Nanobody design against a bacterial DUF1579 domain-containing protein

The site on this bacterial DUF1579 domain-containing protein posed a problem of mixed chemistry. Its strands and neighbouring loops placed tryptophans and aliphatic side chains among glutamines, serines and charged residues. A binder had to cover the nonpolar surface without depriving the polar groups of partners.

Target sequence: MDILRALMLVLAVAATLNAGNSSSASAETPSPATRFDFWIGNWELSSAGKAAGTNTITREYDGAVIMERFVGTGDSQLKGMSVSVFNKNTGKWHQTWVDNQGSYLDFTGGFADGKMILSRKATIQGKEALQRMVWFNITPDSFDWSWERSDDDGATWTVLWPLHYERKKQ

Starting nanobody (VHH) sequence: QVQLVESGGGLVQPRGSLRLSCAASGFSPFIFMASWYRQAPGKEREMVSTIKYVIGSENYSDSVKGRFTISRDNAKNTVYLHMNSLKPEDTAVYYCNAILLDSAPWGQGTQVTVSS

Residues were numbered sequentially along each chain, not by an antibody scheme. Each design made one replacement in the template, meaning the best binder up to that point, and was compared with it. All structures and outcomes here were computed predictions, and none was tested in the laboratory.

Design 1. V54→F replaced a valine in the binder's CDR2 that packed against target W161. In the presence of this replacement, predicted binding appeared enhanced. The phenylalanine lay against the same tryptophan, and its broad ring probably covered the indole better than valine had. Hydrogen bonds also shifted in CDR3. The backbones of binder L101 and A104 gained bonds to target Q131 and Q125, respectively, while binder N97 lost its bond to target Q125 and binder D102 lost its bond to the backbone of target Y104. The gain may therefore not have been purely local. This design became the template.

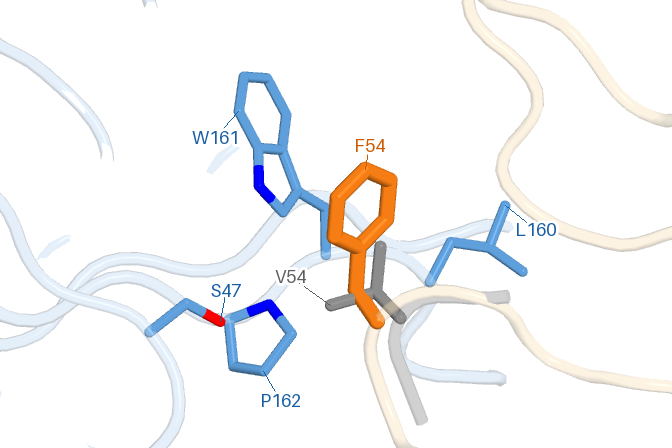
V54→F near target S47, L160, W161 and P162, with the old side chain in gray, the new one in orange and target residues in blue. Dashes in these pictures mark polar contacts in a single prediction; the text counts only contacts that most of the models share.

Design 2. F27→Y added a hydroxyl to a CDR1 ring that only grazed target N100 and Q101. With this replacement, the complex was predicted to form about as readily as the template's. The tyrosine made no lasting contact with the target, which suggested that the position was too peripheral for the hydroxyl to find a partner. The template kept F27.

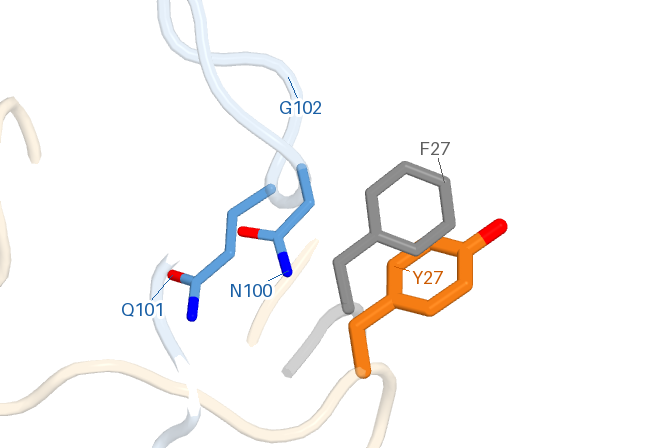
F27→Y with target N100, Q101 and G102.

Design 3. P29→Q exchanged a CDR1 proline that made only marginal contact with target Q101. As long as it carried the glutamine, the binder was predicted to underperform the template. The new residue was just as marginal against target Q101, but binder F30 lost its packing on target S76 and binder D102 its packing on target L105. A new hydrogen bond from the backbone of binder F54 to target S47 did not compensate. Proline restricts the backbone, so it may have served by holding CDR1 in shape, and it was retained.

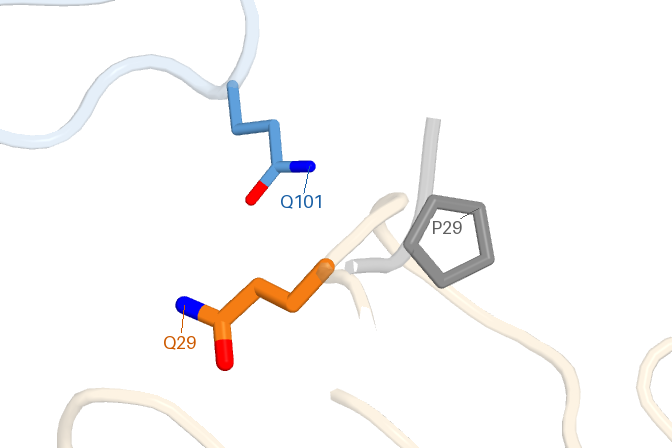
P29→Q beside target Q101.

Design 4. F32→L put a smaller, aliphatic side chain in place of a CDR1 ring that rested on target W147, L160 and W161. The variant seemed, in the prediction, to bind more strongly than the template. Leucine kept the contacts with target L160 and W161 and gave up the one with W147, while binder I55 gained packing on target L160. A plausible reading was that the ring had been too bulky here, and that leucine let CDR2 settle closer while keeping the patch nonpolar. The template now carried V54→F/F32→L.

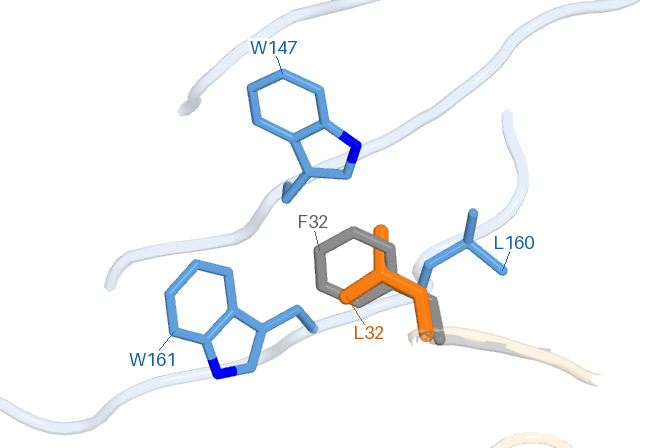
F32→L among target W147, L160 and W161.

Design 5. F54→W enlarged the CDR2 ring that lay against target W161. When it was introduced into the template, predicted binding was left essentially unchanged. The tryptophan still packed on target W161 and also reached target D75 and S76, while the backbone of binder S28 lost a hydrogen bond to target Q101. Either ring apparently covered W161 adequately, and the extra contact with two polar loop residues brought no net benefit. F54 stayed.

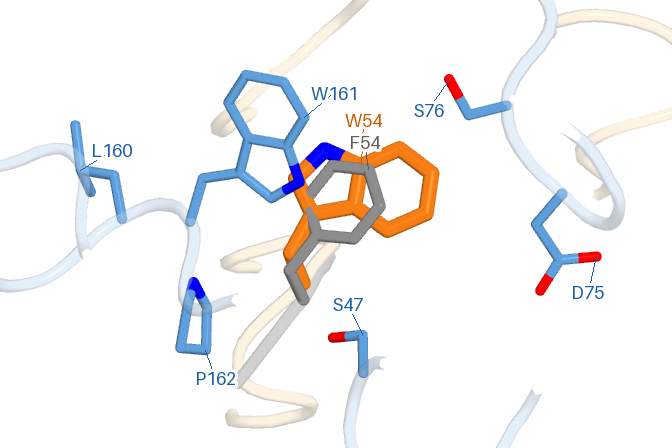
F54→W with target S47, D75, S76, L160, W161 and P162.

Design 6. F30→G removed a CDR1 side chain that packed on target S76, L78 and W161. In the presence of glycine, modelled binding appeared diminished. The residue barely reached target L78 and Q101, and the backbone hydrogen bond from binder S28 to target Q101 disappeared. Binder P29 came to rest against target Q77, L78 and Q101, but evidently could not stand in for the ring. The loss of nonpolar cover over L78 and W161 was the likely cost, perhaps along with a looser loop. The replacement was discarded.

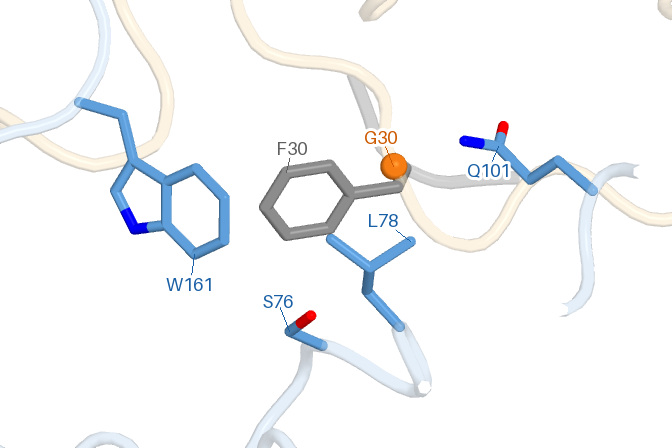
F30→G with target S76, L78, Q101 and W161.

Design 7. F27→H placed a smaller, polar ring at the CDR1 position that brushed target N100 and Q101. The complex was expected to form as readily with histidine as with phenylalanine. Histidine brushed the same two residues and made no hydrogen bond to either. Taken with the tyrosine result, this suggested that the target made little distinction among rings at this edge. The template was unchanged.

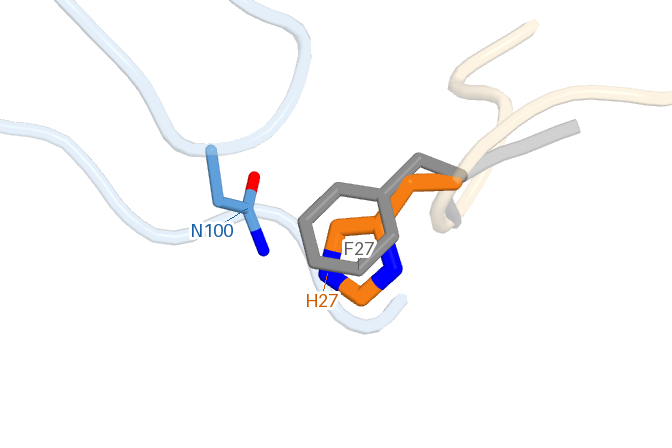
F27→H near target N100.

Design 8. I99→E introduced a negative charge in CDR3, where the template's isoleucine made only slight contact with target R149 and L160. With glutamate included, the binder was predicted to outbind the template. It packed against target R149 and formed a salt bridge with it. Binder L32 gained packing on target W147, and binder N97 both packed on and hydrogen-bonded to target Q125, although the backbone of binder A104 lost its bond to that glutamine. The gain probably came from replacing an underused hydrophobic group with a charged partner for the arginine. The template became V54→F/F32→L/I99→E.

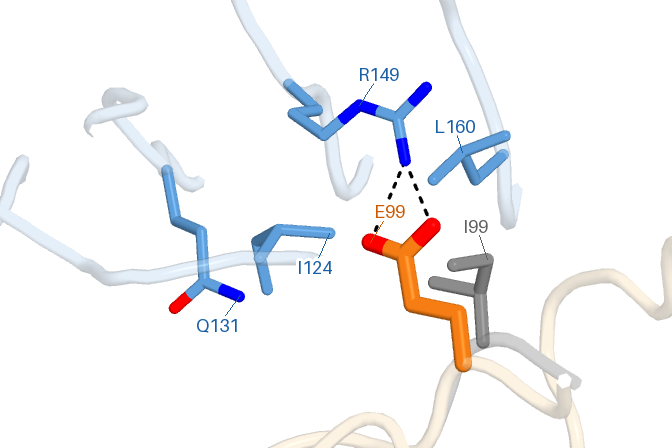
I99→E with target I124, Q131, R149 and L160.

Design 9. L101→V shortened a CDR3 leucine that packed on target L78, W147 and W161 and whose backbone hydrogen-bonded to target Q131. The variant seemed to bind far less strongly than the template in the computed comparison. Valine kept the backbone bond and the contact with target W147, but lay against target L105 in place of L78 and W161. New packing of binder F27 on target N100 and binder F54 on target S76 did not offset this. Valine is shorter and branches next to the backbone, so it probably could not span the hydrophobic cluster as leucine had. L101 was kept.

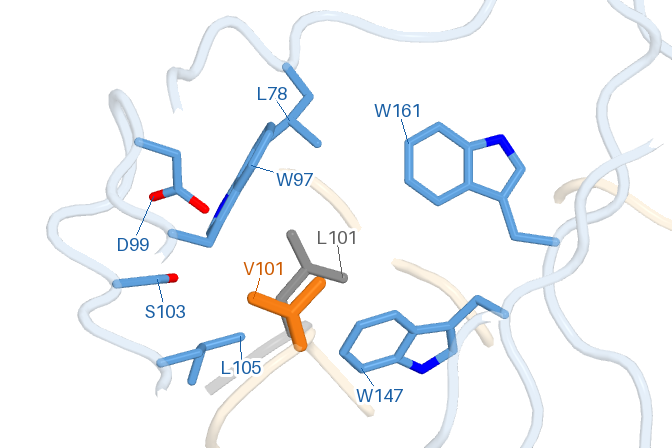
L101→V among target L78, W97, D99, S103, L105, W147 and W161.

Design 10. F30→P substituted proline for the CDR1 phenylalanine, which in this template packed on target S76, L78, Q101 and W161 and made a backbone hydrogen bond to Q101. When proline was introduced, predicted binding was weakened. Only the packing on target L78 survived at this position, though binder P29 gained contact with target Q101. Proline lacks both the reach of phenylalanine and a backbone NH, and either could have mattered. Since flexible glycine and rigid proline had both fallen short, the missing ring was the simplest shared explanation. F30 remained.

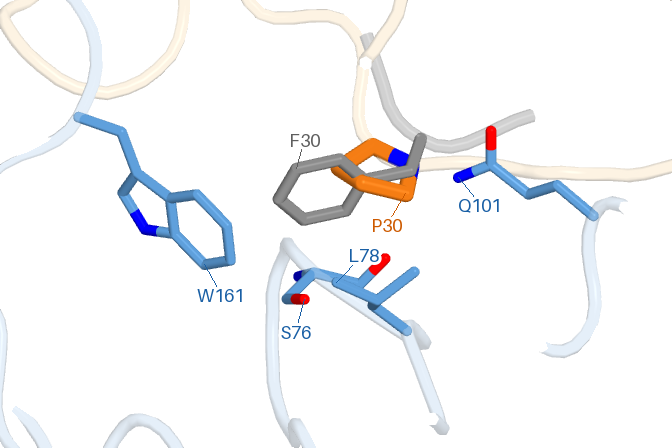
F30→P with target S76, L78, Q101 and W161.

Design 11. L32→Y put a ring, this time with a hydroxyl, where the CDR1 leucine packed on target W147, L160 and W161. In its presence, computed binding appeared reduced. Tyrosine touched target W147 and L160 but not W161. Binder L101 also lost its packing on target W161, and binder E99 its packing on target R149. Leucine had now been preferred to both phenylalanine and tyrosine, consistent with a tight space in which a ring displaced its neighbours. The template kept L32.

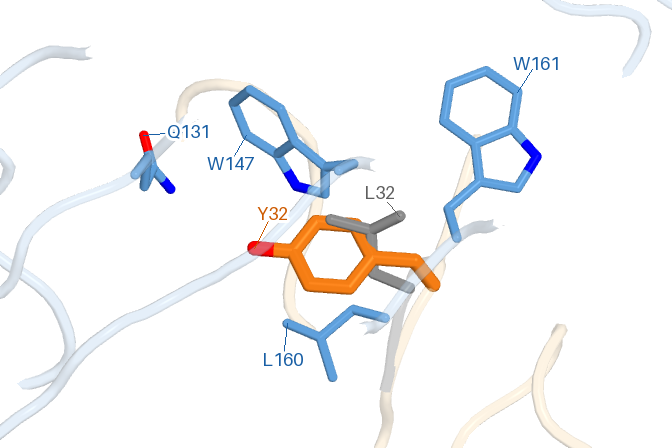
L32→Y with target Q131, W147, L160 and W161.

Design 12. L101→Y placed a large aromatic side chain at the CDR3 position that bridged target L78, W147 and W161. With this replacement, the complex was predicted to form less readily. Tyrosine kept the backbone bond to target Q131 and packed on target S103, L105 and W147, leaving L78 and W161 as valine had. Packing was also lost between binder L32 and target W161, binder N97 and target Q125, and binder D102 and target S103, while binder A104 gained contact with target Q125. With both a smaller and a larger residue disfavored, the pocket appeared to select for leucine's shape, and leucine stayed.

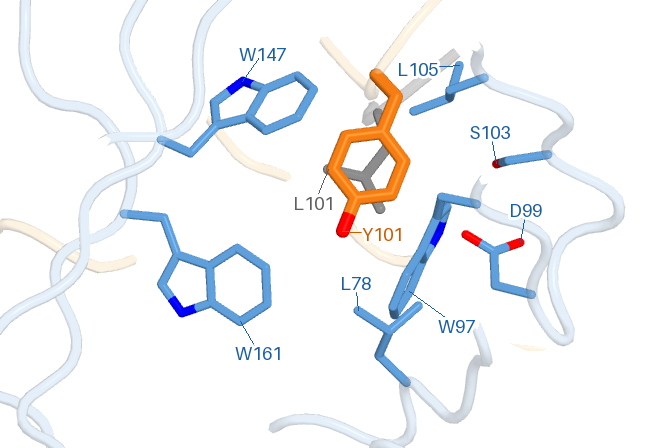
L101→Y among target L78, W97, D99, S103, L105, W147 and W161.

Design 13. S28→T added a methyl group to a CDR1 serine whose backbone hydrogen-bonded to target Q101. As long as threonine was included, the binder was expected to track the template closely. The bond persisted, and the threonine also packed on target D75 and S76. A backbone bond is available to either residue, and, as with tryptophan at binder position 54, touching this polar loop seemed to add little. The replacement was not carried forward.

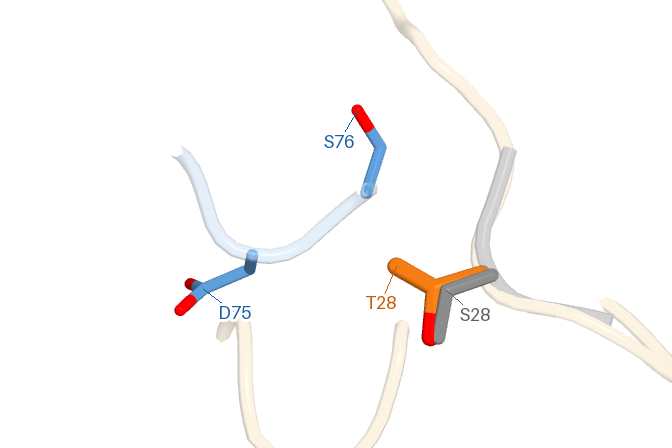
S28→T beside target D75 and S76.

Design 14. D102→E lengthened an acidic CDR3 residue that packed on target S103 and L105 and hydrogen-bonded to the backbone of target Y104. The variant seemed, by prediction, to bind about as strongly as the template. Glutamate preserved all of these interactions and added packing on target Y104. Either carboxylate could apparently reach the strand's backbone, so the extra methylene made little difference. The template kept D102.

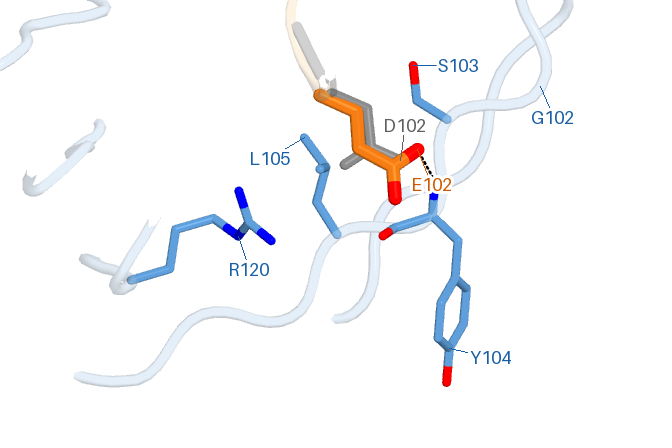
D102→E with target G102, S103, Y104, L105 and R120.

Design 15. F30→G was tried again, now in the template containing E99, where the phenylalanine contacted target S76, L78, Q101 and W161. When it was introduced, predicted binding was weakened. Glycine only skimmed target S76, L78 and Q101, and binder P29 again settled against target Q77, L78 and Q101. Backbone hydrogen bonds from binder positions 28 and 30 to target Q101 were lost, as was the packing of binder L101 on target W161. The ring thus seemed to support neighbouring contacts as well as its own, and it was retained.

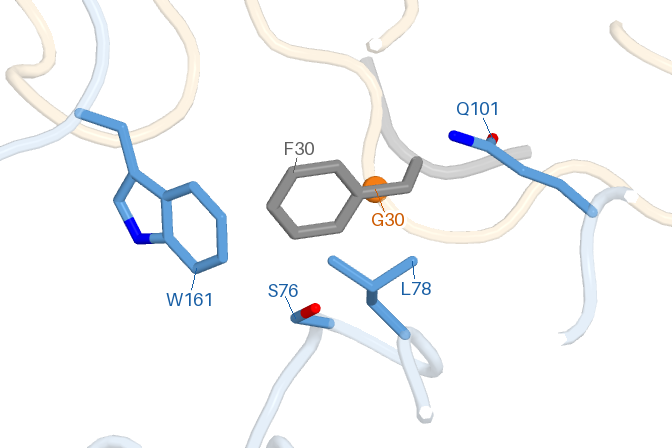
F30→G with target S76, L78, Q101 and W161.

The best design overall was design 8, carrying V54→F/F32→L/I99→E. It was predicted to bind far better than the starting nanobody, and its interface was modelled with confidence.

Final sequence: QVQLVESGGGLVQPRGSLRLSCAASGFSPFILMASWYRQAPGKEREMVSTIKYFIGSENYSDSVKGRFTISRDNAKNTVYLHMNSLKPEDTAVYYCNAELLDSAPWGQGTQVTVSS

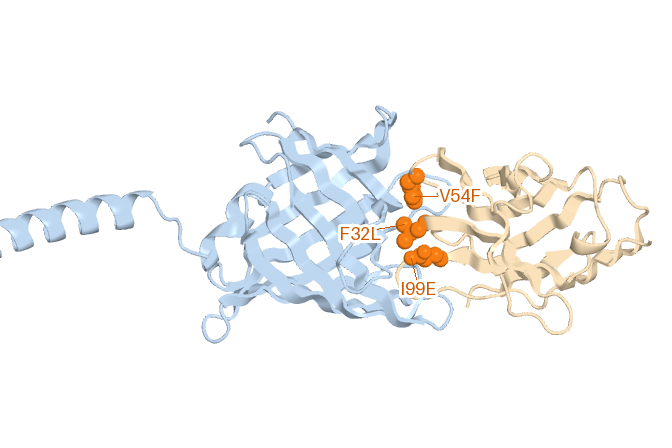
The final complex, with the target in pale blue, the binder in pale orange and the side chains that differ from the start as orange spheres.

The predictions favored a closely fitted hydrophobic core around target W161, L78, W147 and L160. Four binder residues met at W161, each with its own preference: the phenylalanine ring at 30, leucine rather than a ring at 32, phenylalanine or tryptophan rather than valine at 54, and leucine at 101. Binder K52 and I55 extended the packing over target L160, with I55 also covering target V159 and P162, though neither position was varied.

Around that core, the predictions favored specific polar partners: glutamate at binder position 99 for target R149, and either acidic residue at 102 for the backbone of target Y104. In the final model, binder backbone groups bonded to target Q101 and Q131, while binder Y37, N97 and W106 gathered around target Q125. The changes to avoid were removing the ring at 30, crowding 32, swapping the leucine at 101 for valine or tyrosine, and giving up the proline at 29. Other rings at 27 and added contact with target D75 and S76 were tolerated but offered no predicted gain.